User: What surface does this minibinder cover on its target, a thioredoxin family protein from Bacillaceae?

Target sequence: MREISRHQLIQMLGSQVGVSFIYFYSPFCGTCKLATKMLGVILSDLCPTLQINKCNINGVPDVAQSLKIKSVPLLLILKHGEIVEEIYAFRSIEHLNKILEQY

Starting binder: FNAREREVLAKARAFIRRNTRDPIEYRLLMDLARQLIARFARRRRRRGHHGDDDDDYRRLLRQILRAFRRFLA

Computed backbone of the complex, before any changes:
Amino acid sequence: MREISRHQLIQMLGSQVGVSFIYFYSPFCGTCKLATKMLGVILSDLCPTLQINKCNINGVPDVAQSLKIKSVPLLLILKHGEIVEEIYAFRSIEHLNKILEQY
Amino acid sequence: FNAREREVLAKARAFIRRNTRDPIEYRLLMDLARQLIARFARRRRRRGHHGDDDDDYRRLLRQILRAFRRFLA
């Protein structure tokens, strides 16, 4: 997964083209370790052509507030400039894979 | 799952039991194994009968164990 800056995040949120995947995390979040591993194996073994951008939420407190992010981990899916998925409960690899394979 | 696919899953389960005591990791790795086996089964149906079946299932198991090691790393 590629780490993105605040500037890159704002560019993605303003984009009206394509599909973007943004994973919000914190290094101080225990459950984010597992969420990162789950996304890692999905990208390596199930969806190898997919690109997920990761963003440390502690570097974007204003954006987190504007988007009303309740907690991390969060997987955000943008399509044509619109938020189409807000996934807080990663649940299982099957659950995530079914959502991700739609795109 | 057919008998060969269940055999692959059992071998994957044995690996998981040896390599983690965390019930959450156990559940997630079993889930990953099932997803990889299901994808293999779908590809095999499209392909029909071609090649050595034992080699196909050995490659599937190796793929599953590589994914497990990646997860556990």

Expert: It covers a largely helical patch, with nonpolar target residues L34, M38, V41, L46 and I93 among polar ones such as K37, S44, D45 and E94. The binder meets it with its second and third helices. Every structure and outcome here is a model's prediction about the interface, and none is a laboratory measurement.

User: What does D31→K, in the binder's second helix, do?

Expert: This variant is predicted to bind much more weakly than the starting design. D31 lies against target I93 and E94 and hydrogen bonds to the backbone of both. Lysine might seem a good partner for the acidic E94, but it cannot accept hydrogen bonds from backbone NH groups as aspartate can. The model cannot place the mutant reliably, which suggests those bonds outweigh the nearby like charge.

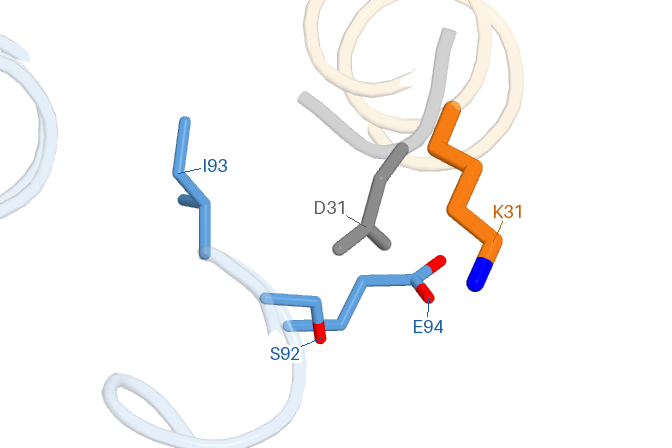
D31→K near target S92, I93 and E94, with the old side chain in gray, the new one in orange and target residues in blue. The close-ups each come from a single predicted structure, whose polar contacts are dashed; the discussion ignores those that don't recur across predictions.

User: And F71→I, in the third helix?

Expert: Predicted binding is far weaker, with no dependable docked structure. Binder F71 rests on target K37 and V41, and its backbone hydrogen bonds to K37. Isoleucine is also nonpolar, but it is smaller and branches near the backbone, so it probably cannot cover the same surface as the flat ring.

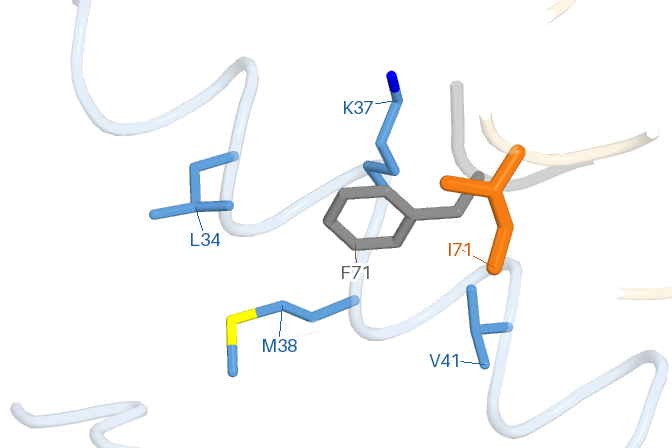
F71→I beside target L34, K37, M38 and V41.

User: What about L65→K, in the same helix?

Expert: It is predicted to bind more tightly and becomes the current lead. Neither leucine nor lysine at binder position 65 keeps a lasting contact with the target, so the contacts do not explain the gain.

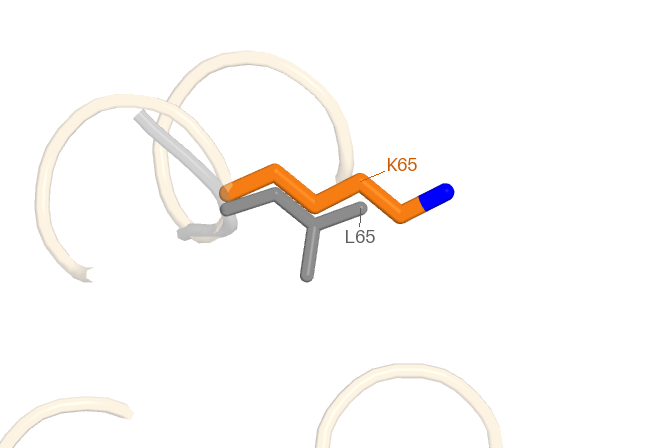
L65→K, with no target residue near enough to show.

User: How does R43→E, in the second helix, compare with that lead?

Expert: Predicted binding is essentially unchanged, and the mutation is not kept. Binder position 43 has no persistent partner on the target with either charge, which may be why the reversal is tolerated.

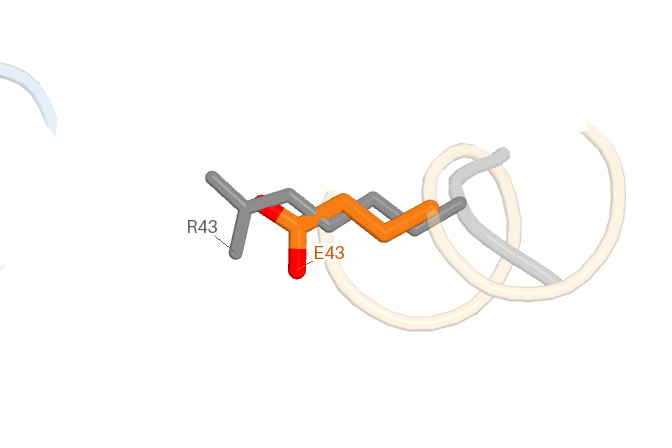
R43→E, with no target residue in drawing range.

User: What happens with F71→L?

Expert: The model expects much weaker binding and finds no convincing arrangement for the pair. In the current lead, the binder's ring spans target K37, M38 and V41. Leucine lacks isoleucine's early branch yet fares badly too, so the size or flatness of phenylalanine seems to matter beyond its being nonpolar.

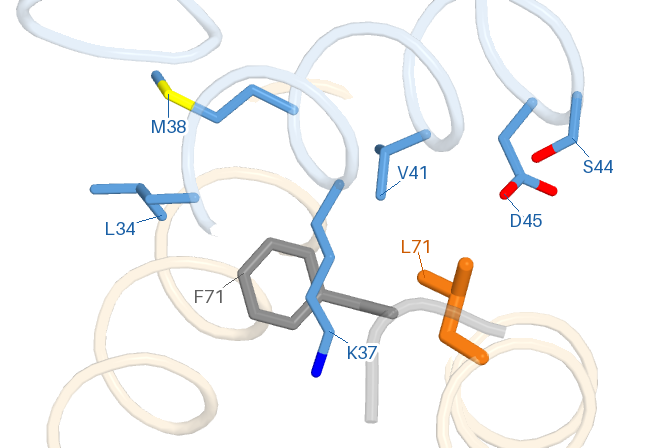
F71→L among target L34, K37, M38, V41, S44 and D45.

User: And L36→R, in the second helix?

Expert: This variant is also predicted to bind far more weakly. Binder L36 nestles against target D45 and L46. Arginine could in principle pair with D45, but no trustworthy complex emerges. A long, charged side chain probably fits poorly where leucine makes close nonpolar contact.

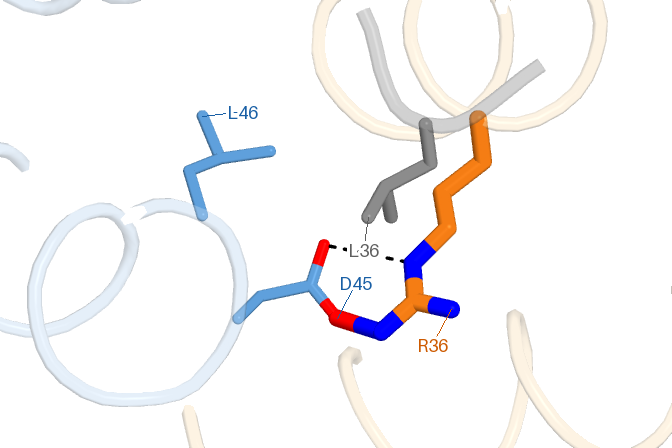
L36→R next to target D45 and L46.

User: What about R39→K, one helical turn along?

Expert: Tighter binding is predicted, so K39 joins K65 in the current lead. In the previous lead, binder R39 hydrogen bonds to the backbone of target D45, whereas lysine bonds to the backbone of L46. Both are positive and can donate to a carbonyl oxygen, but the shorter lysine may reach one more comfortably here.

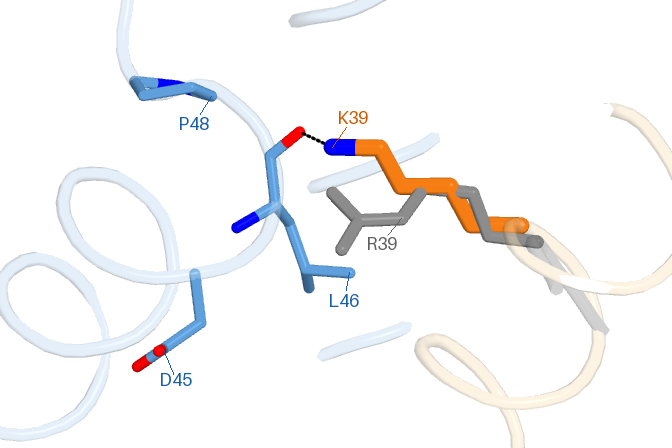
R39→K near target D45, L46 and P48.

User: How does A67→L, in the third helix, fare?

Expert: It is predicted to bind much more weakly. Binder A67 sits directly against target D45, and with leucine there the model settles on no reliable binding mode. The likely reason is that a methyl group fits this gap while a larger side chain pushes the helix away.

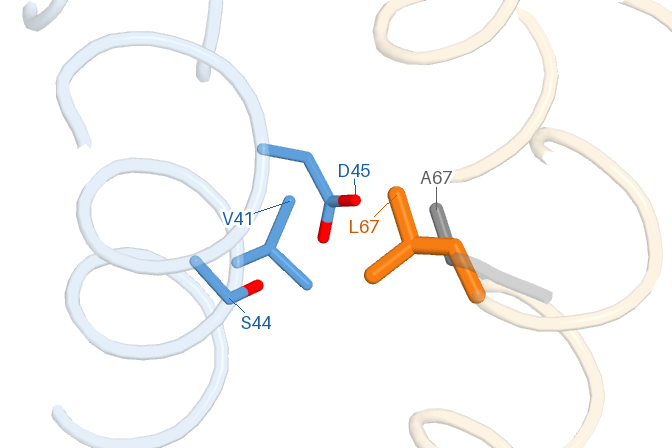
A67→L facing target V41, S44 and D45.

User: What if L28→A, L36→I and R70→F are made together?

Expert: The combination is predicted to bind more weakly, and the lead stays. In the second helix, binder L28 covers target L34 and M38, while alanine only grazes I93. I36 keeps the contact with target D45 but gives up L46. In the third helix, R70 touches target S44 and forms a salt bridge with D45, whereas phenylalanine lies against G40 and V41.

Elsewhere, binder F71 picks up target L34, binder L32 loses target L46, and binder A67 loses target D45. Poorer nonpolar coverage by the second helix is a plausible cause, but this variant cannot pin the loss on any one mutation.

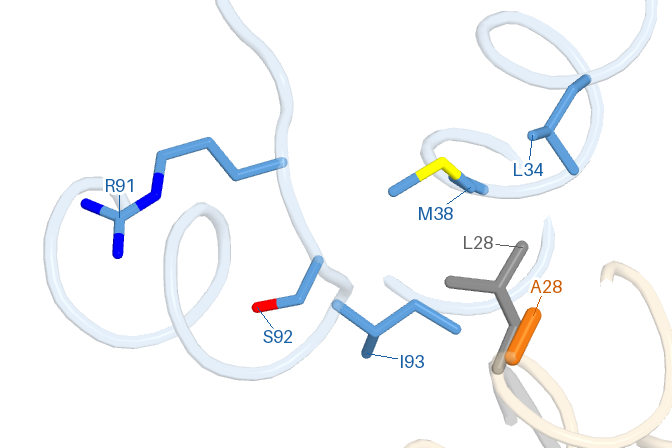
L28→A with target L34, M38, R91, S92 and I93.

User: What does F71→Q do?

Expert: Much weaker binding is predicted. The binder's glutamine still touches target V41 and forms hydrogen bonds with S44 and D45, but it leaves K37 and M38. The second helix rearranges its contacts too. Binder L28 trades target M38 for K37 and I93, binder L32 trades I93 for D45, and binder D31 no longer rests against E94. The new polar bonds apparently do not make up for the ring.

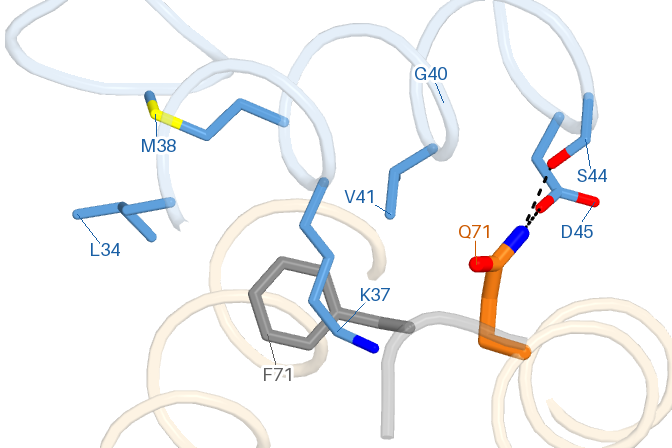
F71→Q amid target L34, K37, M38, G40, V41, S44 and D45.

User: And D52→Y, in a binder loop?

Expert: The variant is predicted to bind about as well as the lead, which keeps D52. Neither residue engages the target consistently, so the added ring seems to have nothing to settle against.

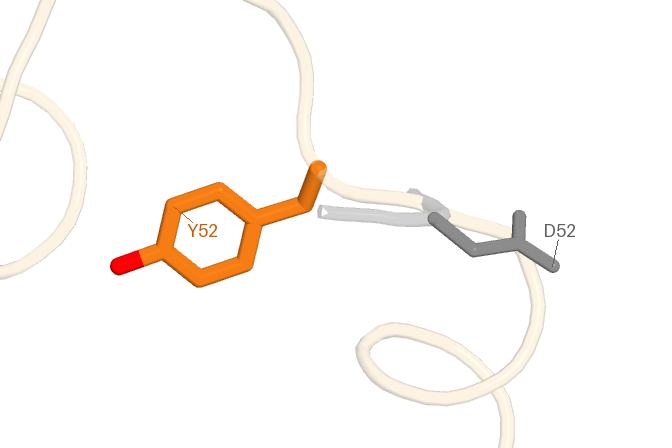
D52→Y, with the old binder laid onto the new pose and no target residue close enough to show.

User: What about F71→D?

Expert: It is predicted to bind far more weakly, and its placement on the target is uncertain. The binder trades a ring lying across target K37, M38 and V41 for a short, charged group. Aspartate might attract K37, but it is probably a poor cover for the nonpolar M38 and V41.

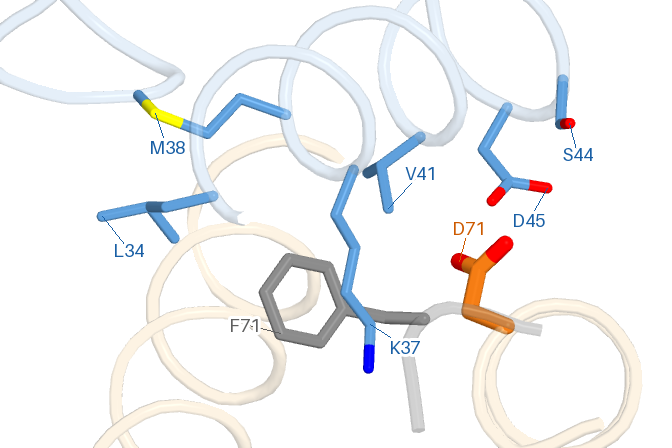
F71→D near target L34, K37, M38, V41, S44 and D45.

User: How does R70→S do on its own?

Expert: Predicted binding stays about level, and the lead retains R70. Serine loses both the binder's contact with target S44 and the salt bridge to D45. That bridge therefore seems to add little, perhaps because water competes well for these charges. Its loss alone is also unlikely to explain the earlier combination containing R70→F.

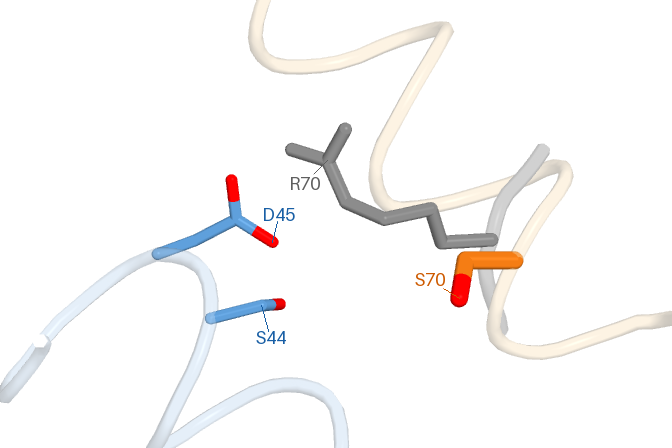
R70→S beside target S44 and D45.

User: What comes of combining F1→M, R46→A and H49→K?

Expert: This variant is predicted to bind more tightly, and all three mutations enter the current lead. Binder positions 1 and 49 are in loops, and binder position 46 is in the second helix. None holds a stable contact with the target before or after, so the interface offers no explanation, and no single mutation can take the credit.

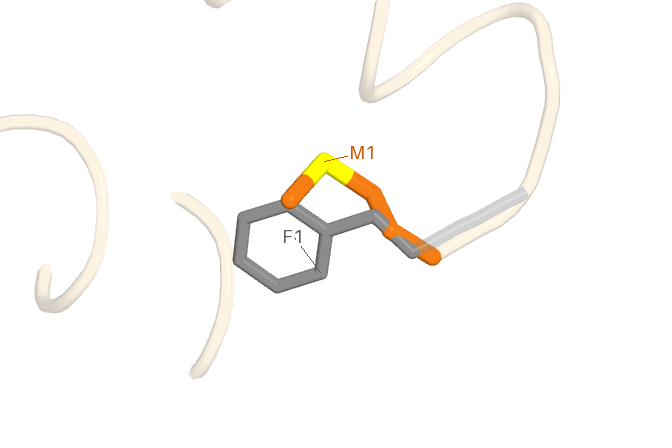
F1→M, with no target residue nearby to draw.

User: And R44→M, in the binder's second helix?

Expert: No real change in binding is predicted, so it is left out. Neither the arginine nor the methionine keeps in touch with the target, consistent with the charge there mattering little.

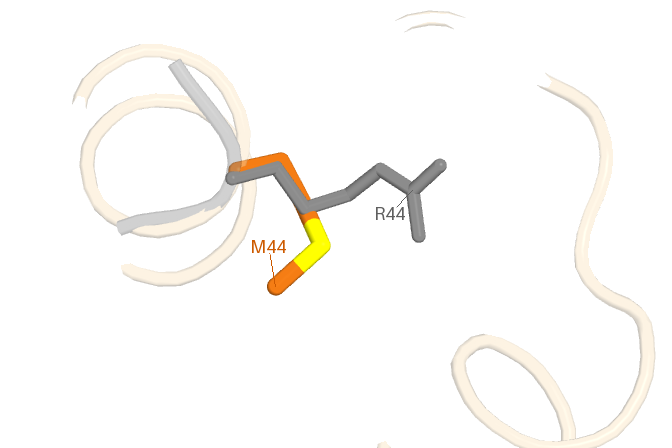
R44→M, with no target residue close enough to appear.

User: What about R17→A, R43→E and D53→S together?

Expert: Predicted binding is comparable to the lead's, and the set is not adopted. These binder positions, in the first helix, the second helix and a loop respectively, have no regular target contacts in either form. Binder K39 now leans against target L46 instead of hydrogen bonding to its backbone, so that particular bond may not be essential.

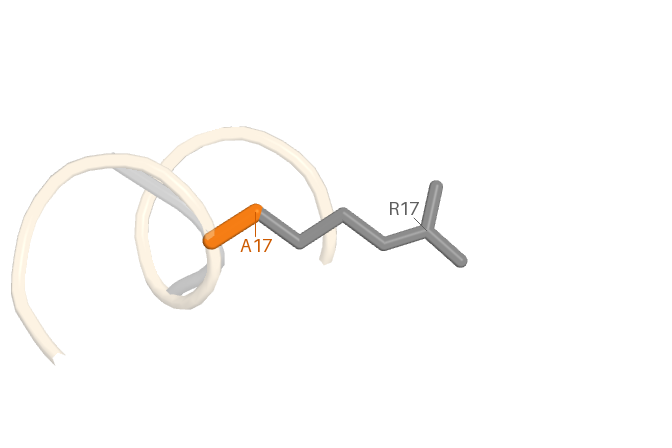
R17→A, shown with no target residue in range.

User: And R17→A with M30→D and F68→L?

Expert: That combination is predicted to bind more weakly and is dropped. None of these binder positions has a lasting target contact before or after, and binder F71 actually gains one with target L34, so the contacts do not account for the decline. M30 in the second helix and F68 in the third may support the binder's own fold, but neither mutation is tested alone.

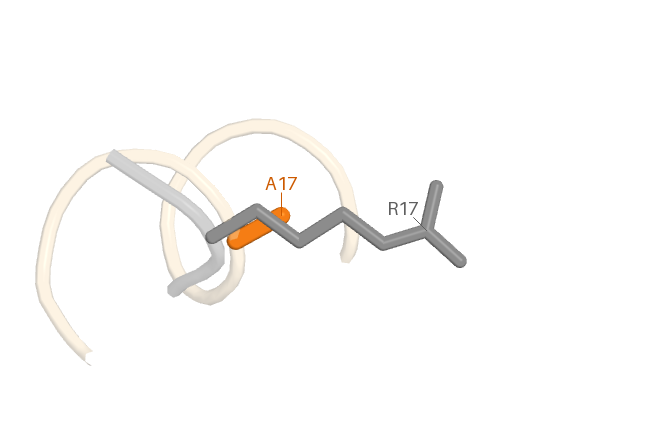
R17→A, with no target residue near enough to include.

User: What does A14→R, in the first helix, do?

Expert: It leaves predicted binding much the same, and the lead keeps A14. Even the long arginine finds no consistent partner on the target from this binder position.

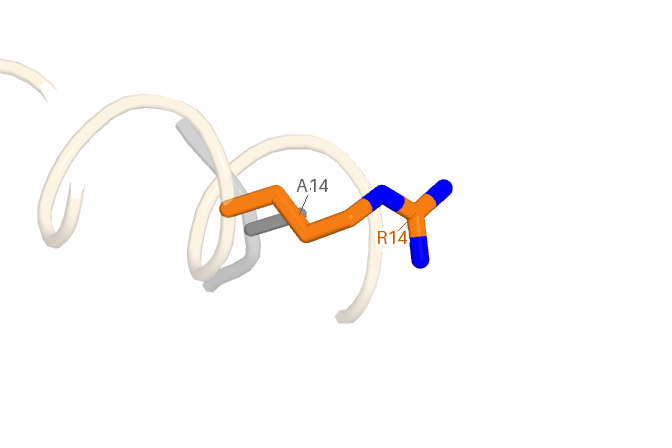
A14→R, with no target residue within drawing distance.

User: Which design comes out best overall?

Expert: The lead carrying F1→M, R39→K, R46→A, H49→K and L65→K. It is predicted to bind much more tightly than the starting design, with a confidently modelled interface. Of its changed residues, only K39 is in lasting contact with the target.

Its sequence is: MNAREREVLAKARAFIRRNTRDPIEYRLLMDLARQLIAKFARRRRARGKHGDDDDDYRRLLRQIKRAFRRFLA

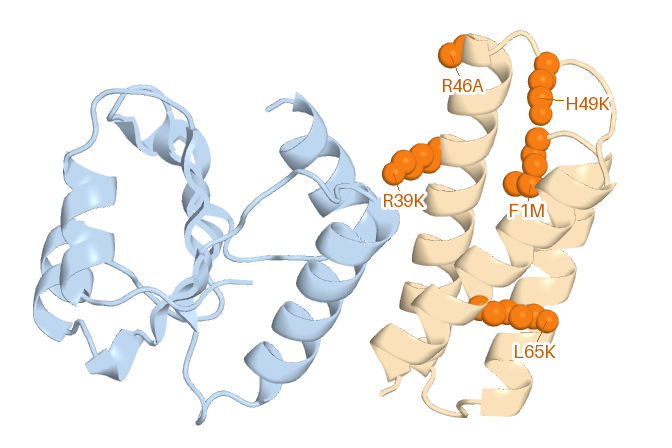
The whole final complex, with the target in pale blue, the binder in pale orange and the side chains that differ from the start as orange spheres.

User: So what does this target want from a binder?

Expert: The predictions favor phenylalanine at binder position 71, across target K37, M38 and V41, over every replacement tried. They favor aspartate at 31 for the backbone of target I93 and E94, a small alanine at 67 against target D45, and leucine at 36 against D45 and L46. Lysine is preferred to arginine at 39, by the target's L46 backbone.

Binder L28 and L32 extend the nonpolar cover over target L34, M38, V41, L46 and I93, and binder Q35 touches target L46 and E94 and hydrogen bonds to N97, though none of these binder residues is changed in isolation. The salt bridge from binder R70 appears dispensable.

The predictions argue against losing the ring at binder position 71, adding bulk at 67, or placing a positive residue at 31 or 36 just because a target acid is nearby. On this surface, close fit and backbone hydrogen bonds appear to count for more than matching opposite charges.